Reading mutations at a nanobody interface

The target is a phosphopantetheine-containing protein from Chamaesiphon, possibly just one domain of it: MTGTNDLTVMDTLKAILVGLGIPENTIAQDTLIHAHLGLDSVETVKLSLELKRQLDLDLKLGTRQDLTLAEICQMVVAPSPARSS

The starting binder is a nanobody: QVQLQESGGGLVQAGGSLRLSCAASGNISSIFVMGWYRQAPGKERELVASINSDGYTDYADSVKGRFTISRDNAKNTVYLQMNSLKPEDTAVYYCAAADRRLSYFPLNYEEAYNYWGQGTQVTVSS

Backbone model:
């Protein structure tokens, strides 16, 4: 395995969201984490913990910025360098 | 029960502006999102804009940059400022609201919305 790909990451994201109660057939690449899912603070923390646990993604979902699922997938597949120049 | 009262529709020339208002009343404590849908003749109802209780917004691509949704929490009212109106914006505009207890659908799905206004006509003439 050369690493996680987009299809595997999206499937993992969908599974996490289904575990929160979101119907699987409503989850799409353009789904917005905040505007579309409307998670409360407990659900938001659970999502952040599952992203770290399953995808090794450190993402602070309590920010004002909204993100699509596609954007989250890109962060897993091609993360920004931490301290490159 | 929740009541939604729309106002502000009407006839306007292309390039003009309108501001729609939707006031929510009744048992509103569990409402966590409000928004606007529109339906033109012969078309399916589509999301125009939504705003949740935390202030996150969504817009249809066709209205981005022209329409702005906002809310006044003290009045339990949302507004849709519609600028640079085009004939294709002609539709019945519906206010909608969602109750977390009644739906797990994402808020860009009309199935998420449990309460609907009666609609207000917006007509944009060329």
């Amino acid at each position: 395995m050369t690493g996680t790909n987009d299809l595997t990451v999206m499937d993992t994201l969908k599974a996490i969201l289904v575990g929160l109660g979101i119907p699987e057939n409503t989850i799409a690449q353009d789904t917005l984490i905040h505007a579309h899912l409307g998670l409360d603070s407990v659900e938001t923390v659970k999502l952040s913990l599952e992203l770290k646990r399953q995808l090794d993604l450190d993402l602070k979902l309590g920010t004002r910025q909204d993100l699509t699922l596609a954007e989250i997938c890109q962060m897993v597949v091609a993360p920004s360098p931490a301290r490159s120049s | 029960q929740v009541q939604l009262q729309e106002s502000g529709g009407g006839l306007v020339q292309a390039g003009g502006s309108l501001r729609l208002s939707c006031a929510a009343s009744g048992n509103i404590s569990s409402i966590f999102v409000m928004g606007w849908y529109r339906q033109a003749p012969g078309k399916e109802r589509e999301l125009v804009a939504s705003i949740n209780s935390d202030g996150y917004t969504d817009y249809a691509d066709s209205v981005k940059g022209r329409f702005t949704i906002s809310r006044d929490n003290a009045k339990n009212t949302v507004y849709l400022q519609m600028n640079s109106l085009k004939p294709e914006d002609t539709a019945v505009y519906y206010c909608a609201a969602a109750d977390r207890r009644l739906s797990y659908f994402p808020l860009n799905y009309e199935e998420a919305y449990n309460y609907w206004g009666q609609g207000t006509q917006v007509t944009v003439s060329s």

The site centres on the target's His34 to Gly38, reached by the binder's CDR2 and CDR3 loops, with Gly21 to Thr26 and Thr63 to Asp66 on its flanks. Numbering is sequential along each chain, with no antibody scheme. All structures and binding outcomes here come from computation, and none is measured. Each mutant is compared with the parent sequence, the best design up to that point. Mutated residues are always the binder's, and the residues they contact are the target's.

Leu107 rests against His36 and shares a backbone hydrogen bond with it, while Tyr109 touches Thr26. Could Leu107→Gln with Tyr109→Arg weaken the interaction? Yes, the predicted weakening is large. No reliable bound structure emerges. More polar side chains may suit these contacts poorly, but their effects cannot be separated.

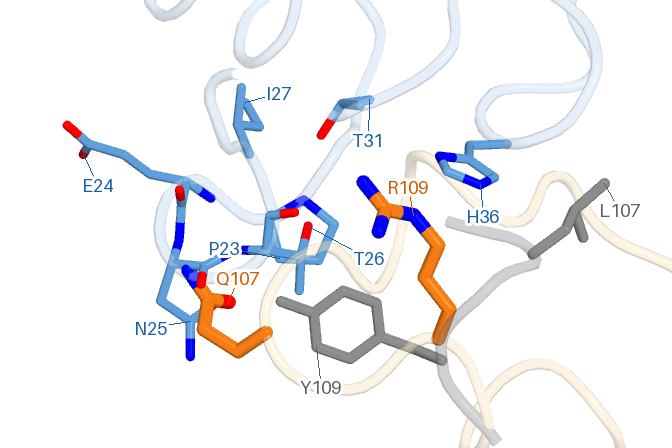
Leu107→Gln and Tyr109→Arg are overlaid on the parent's pose near Thr26 and His36, with old side chains gray, new ones orange and target residues blue. Each close-up shows one of several predicted models, with close polar atoms joined by dashes; only those that persist from model to model count as bonds in the text.

Tyr56 lies against His34, Ala35, Arg64 and Asp66 and hydrogen-bonds to the Thr63 backbone. Arg100 bonds to the backbone of Leu37 and Gly38. Does Tyr56→His with Arg100→Val weaken or strengthen the grip? It weakens it greatly in the prediction, leaving the placement uncertain. Histidine offers a smaller ring and valine cannot make side-chain hydrogen bonds, so either could contribute.

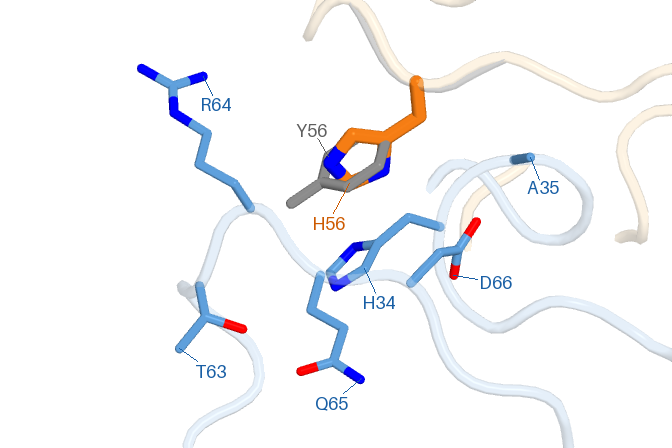
Tyr56→His is overlaid on the parent's pose near His34, Ala35 and Arg64.

Tyr56 covers the patch around Ala35 and Arg64, and Leu107 meets His36. Does Tyr56→Leu with Leu107→Lys strengthen binding? No, predicted binding gets far weaker, with no dependable model of the complex. Losing a flat ring or placing a charge beside His36 might be responsible.

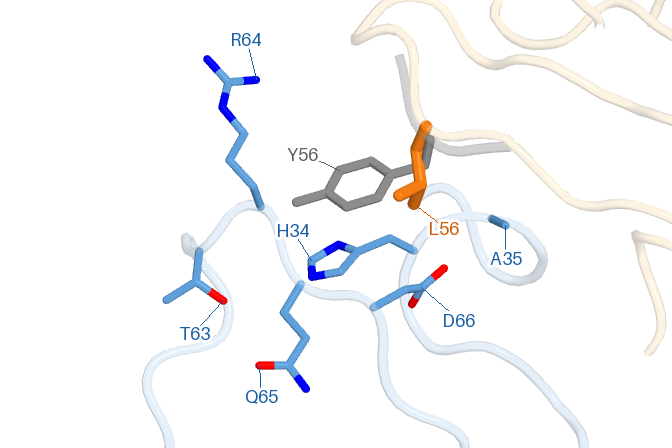
Tyr56→Leu is overlaid on the parent's pose near His34, Ala35 and Arg64.

Asp58 touches Leu32 and hydrogen-bonds to His36, while Phe105 leans on Pro23 and Thr26. Is Asp58→Tyr with Phe105→Pro a gain or a loss? Seemingly a large loss, as computed, and the binder finds no convincing position. Tyrosine may be too bulky to replace the short acid, or proline may distort CDR3.

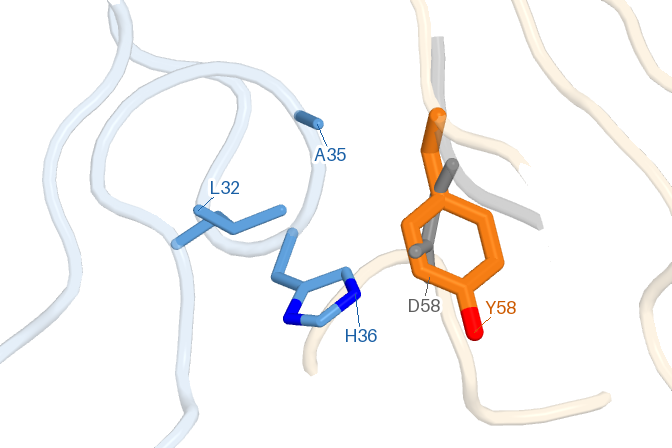
Asp58→Tyr is shown with Leu32, Ala35 and His36.

Tyr104 touches only Gly21. Does Tyr104→Arg make a better or a worse binder? A better one, by prediction. Arg104 contacts Gly21 and Ile22, hydrogen-bonds to the Leu37 backbone and forms a salt bridge with Glu43, although the binder's Arg100 gives up its own bond to Leu37. The long, positive side chain probably helps by reaching an acid that tyrosine left unused. This mutant becomes the parent sequence.

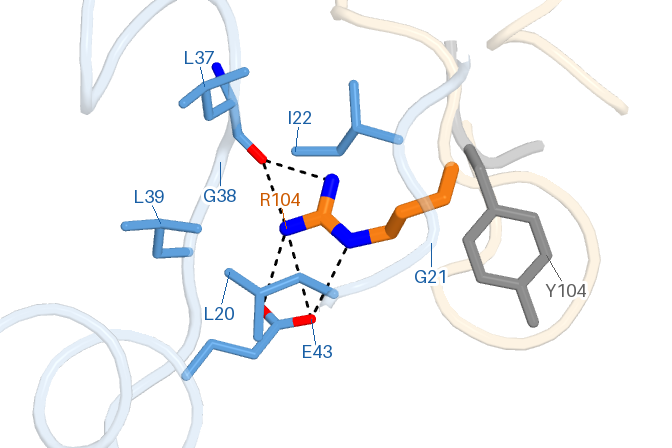
Tyr104→Arg is shown with Gly21, Ile22, Leu37 and Glu43.

Tyr56 now touches His34, Ala35, Thr63 and Arg64, still bonding to the Thr63 backbone, and Tyr109 touches Thr26. Does Tyr56→Phe with Tyr109→Leu render the binder less effective? Yes, it is predicted to bind less well. Phe56 keeps the other three contacts but loses Thr63, Leu109 makes no lasting contact, and the binder's Phe32 leaves Gly38. Either substitution could account for the decline.

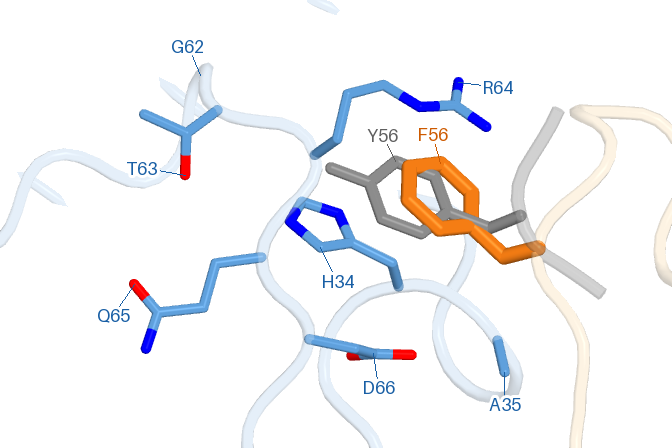
Tyr56→Phe is shown with His34, Ala35, Thr63 and Arg64.

Pro106 nestles among Ile22, Thr26 and His36, while Tyr56 spans His34, Ala35, Thr63 and Arg64. Could Tyr56→Ala with Pro106→Ile weaken the interaction? Yes, the computed drop is large, and no trustworthy pose remains. Alanine removes a broad contact surface, and isoleucine lacks the ring that restrains the backbone, so both are plausible causes.

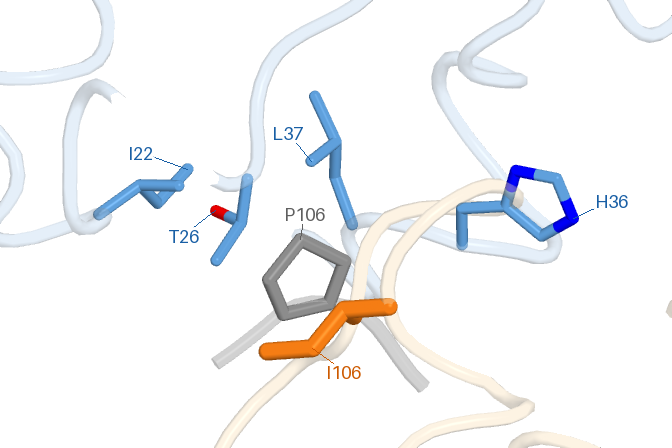
Pro106→Ile is overlaid on the parent's pose near Ile22, Thr26, His36 and Leu37.

Phe105 contacts Pro23 and Thr26, and Pro106 contacts Ile22, Thr26 and His36. Does Phe105→Ser with Pro106→Leu loosen or tighten the grip? It is expected to loosen it severely. The binder cannot be placed with confidence, perhaps because this stretch loses both nonpolar surface and stiffness.

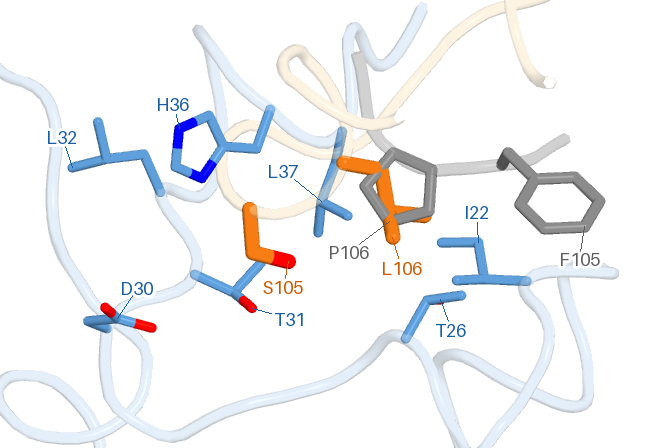
Phe105→Ser and Pro106→Leu are overlaid on the parent's pose near Ile22, Thr26 and His36.

Arg100 currently bonds to the Gly38 backbone, touches Asp40 and forms a salt bridge with Glu43. Tyr56 holds its patch and its bond to Thr63. Does Tyr56→Phe with Arg100→Tyr strengthen binding? Yes, predicted binding improves. Phe56 touches His34, Ala35, Arg64 and Asp66, while Tyr100 has no consistent partner. The binder's Asp58 gains contact with Leu32, and its Phe32 loses Gly38. These contacts do not explain the gain, but the hydroxyl at 56 appears dispensable. Both mutations enter the parent sequence.

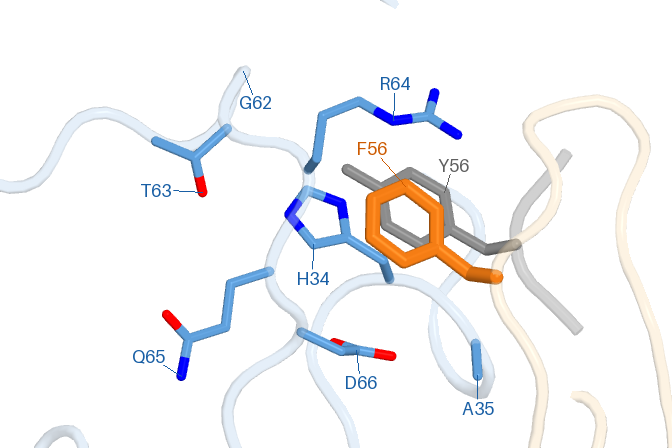
Tyr56→Phe is shown with His34, Ala35, Arg64 and Asp66.

Leu107 meets His36 through both side chain and backbone, and Tyr109 touches Thr26. Is Leu107→Gly with Tyr109→Ser a gain or a loss? The models suggest a large loss. Gly107 keeps only the backbone bond, and Ser109 makes no steady contact. The binder's Phe32 regains Gly38, but its Arg104 loses the bond to Leu37. The backbone bond apparently cannot make up for so much missing side-chain surface.

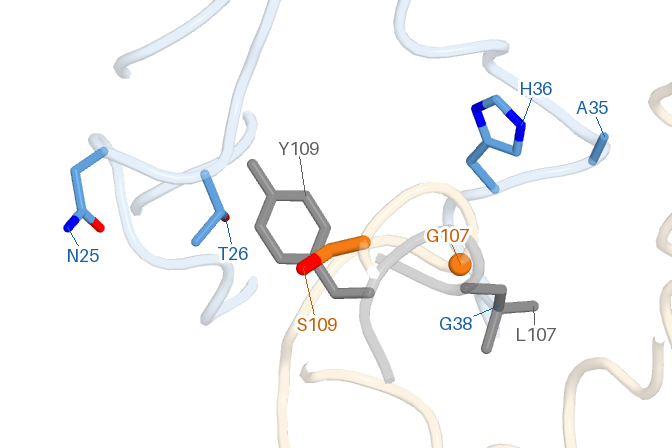
Leu107→Gly and Tyr109→Ser are shown with Thr26 and His36.

Phe105 rests on Pro23 and Thr26. Does Phe105→Val make a better or a worse binder? A worse one, as modelled. Val105 only grazes those two residues, probably because it is too short to cover the surface that the ring did.

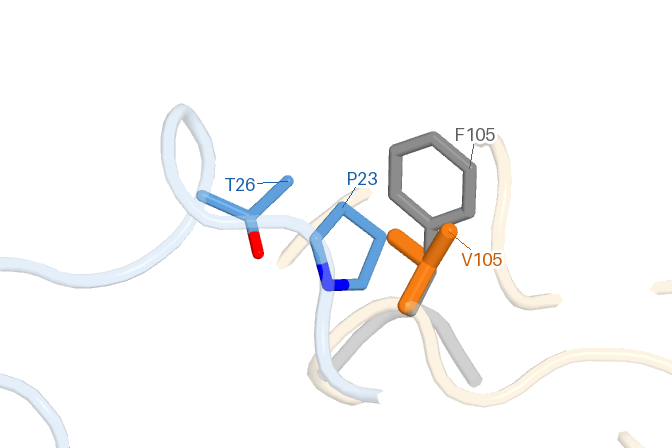
Phe105→Val is shown with Pro23 and Thr26.

Phe105 still lies on Pro23 and Thr26, and Leu107 on His36. Does Phe105→Val with Leu107→Tyr render the binder less effective? No, it is predicted to be more effective. Val105 again makes scant contact, while Tyr107 keeps both interactions with His36. Elsewhere, the binder's Phe32 touches Gly38, its Arg101 forms a salt bridge with Glu43, and its Tyr109 bonds to the Thr26 backbone. Since valine alone was unfavorable, the credit goes to Tyr107 in this background, whose ring may fit histidine better and settle the loop. Both mutations join the parent sequence.

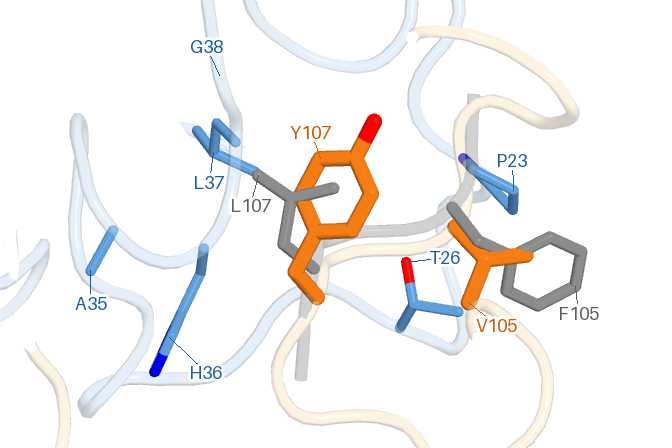
Phe105→Val and Leu107→Tyr are shown with Pro23, Thr26 and His36.

Asn52 hydrogen-bonds to the His34 backbone, and Phe56 touches His34, Ala35, Arg64 and Asp66. Could Asn52→Ser with Phe56→Leu weaken the interaction? Yes, the prediction is far weaker. Ser52 has no stable contact and Leu56 reaches only His34. The binder's Tyr100 also loses a bond to the Gly38 backbone that it makes in this parent. Both replacements seem too small to fill their predecessors' roles.

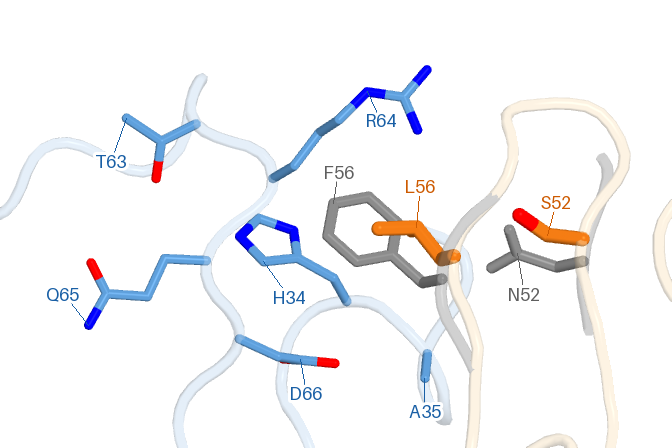
Asn52→Ser and Phe56→Leu are shown with His34, Ala35, Arg64 and Asp66.

Val105 just brushes Pro23 and Thr26. Does Val105→Glu weaken or strengthen the grip? It weakens the predicted grip drastically, and no credible complex results. A lightly touching position can still be selective: a charge here may be costly to bury against proline, or be repelled by this acidic target.

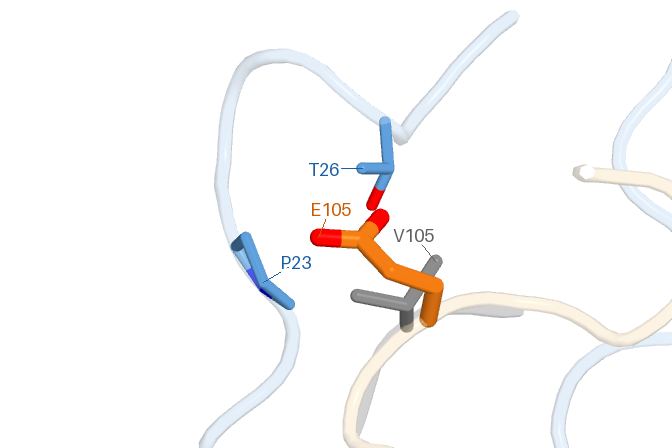
Val105→Glu is overlaid on the parent's pose near Pro23 and Thr26.

Phe56 stretches from His34 and Ala35 to Arg64 and Asp66. Does Phe56→Glu strengthen binding? No, computed binding falls sharply. Glu56 retains only His34 and Ala35 and brings its negative charge close to Asp66, while the binder's Tyr100 loses its bond to Gly38. Repulsion and the missing ring likely both contribute.

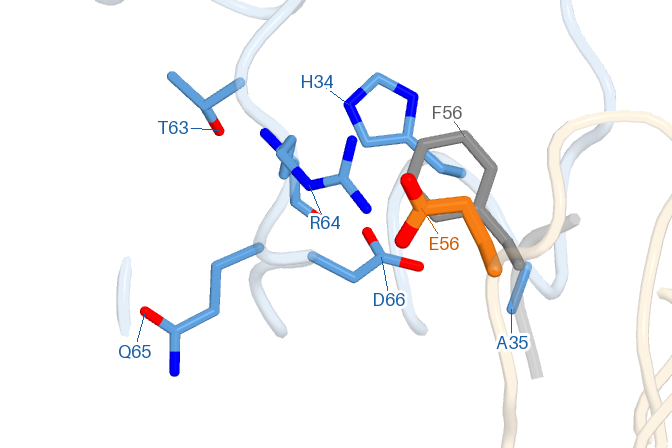
Phe56→Glu is shown with His34, Ala35, Arg64 and Asp66.

Asp58 touches Leu32 and bonds to His36, while Pro106 sits among Ile22, Thr26, His36 and Leu37. Is Asp58→Glu with Pro106→Ala a gain or a loss? Seemingly a large loss in predicted binding, with the pose left unresolved. The longer acid may misplace the hydrogen bond, or alanine may underfill proline's niche.

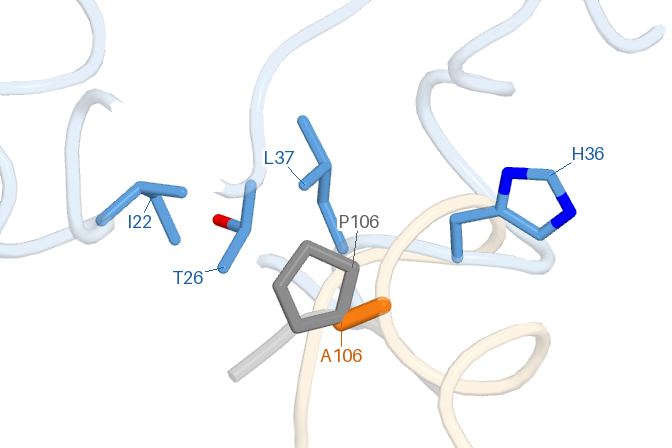
Pro106→Ala is overlaid on the parent's pose near Ile22, Thr26, His36 and Leu37.

Pro106 has those same partners, Ile22, Thr26, His36 and Leu37. Does Pro106→Ala alone make a better or a worse binder? A far worse one is predicted. Ala106 touches only His36. The binder's Arg104 picks up Pro23, but its Tyr109 loses the bond to Thr26. Proline probably supplies both fit and loop shape, consistent with the larger replacements also faring badly. This result leaves the separate effect of Glu58 unknown.

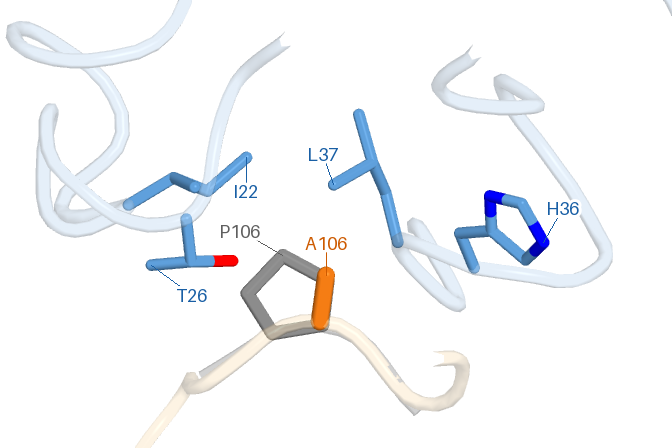
Pro106→Ala is shown with Ile22, Thr26, His36 and Leu37.

Arg101 forms salt bridges with Asp40 and Glu43, while Arg104 pairs with Glu43 and touches Gly21 and Ile22. Does Arg101→Lys with Arg104→Phe render the binder less effective? Yes, it is expected to bind less well. Lys101 keeps only Glu43, Phe104 keeps its neighbors but cannot form a salt bridge, and the binder's Tyr100 loses its bond to Gly38. Poorer pairing with the target's acids is the likely cause.

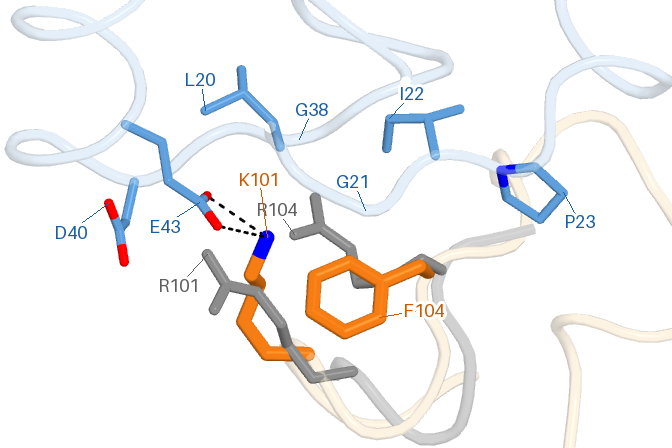
Arg101→Lys and Arg104→Phe are shown with Gly21, Ile22, Asp40 and Glu43.

The best design carries Tyr56→Phe, Arg100→Tyr, Tyr104→Arg, Phe105→Val and Leu107→Tyr. It is predicted to bind far better than the start, with a confidently modelled interface, and its sequence is: QVQLQESGGGLVQAGGSLRLSCAASGNISSIFVMGWYRQAPGKERELVASINSDGFTDYADSVKGRFTISRDNAKNTVYLQMNSLKPEDTAVYYCAAADYRLSRVPYNYEEAYNYWGQGTQVTVSS

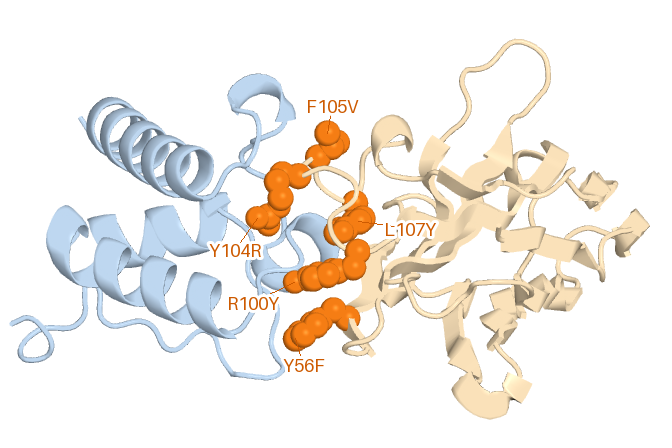
The final complex shows the target in pale blue, the binder in pale orange and the changed side chains as orange spheres.

The predictions favor a binder that surrounds the target's His36, with proline at 106, tyrosine at 107, and Asn108 and Asp58 alongside. They favor an aromatic ring at 56 across His34, Ala35, Arg64 and Asp66, and arginines at 101 and 104 facing the acidic patch of Asp40 and Glu43. The binder's Asn52, Tyr100 and Tyr109 bond to the target's backbone at His34, Gly38 and Thr26 respectively, though none was mutated alone. Position 105 seems to need a nonpolar side chain, with valine acceptable alongside Tyr107. The models argue most directly against replacing Pro106 or putting an acid at 56 or 105 and, with less certainty, against small or polar substitutes for the large side chains at 107 and 109.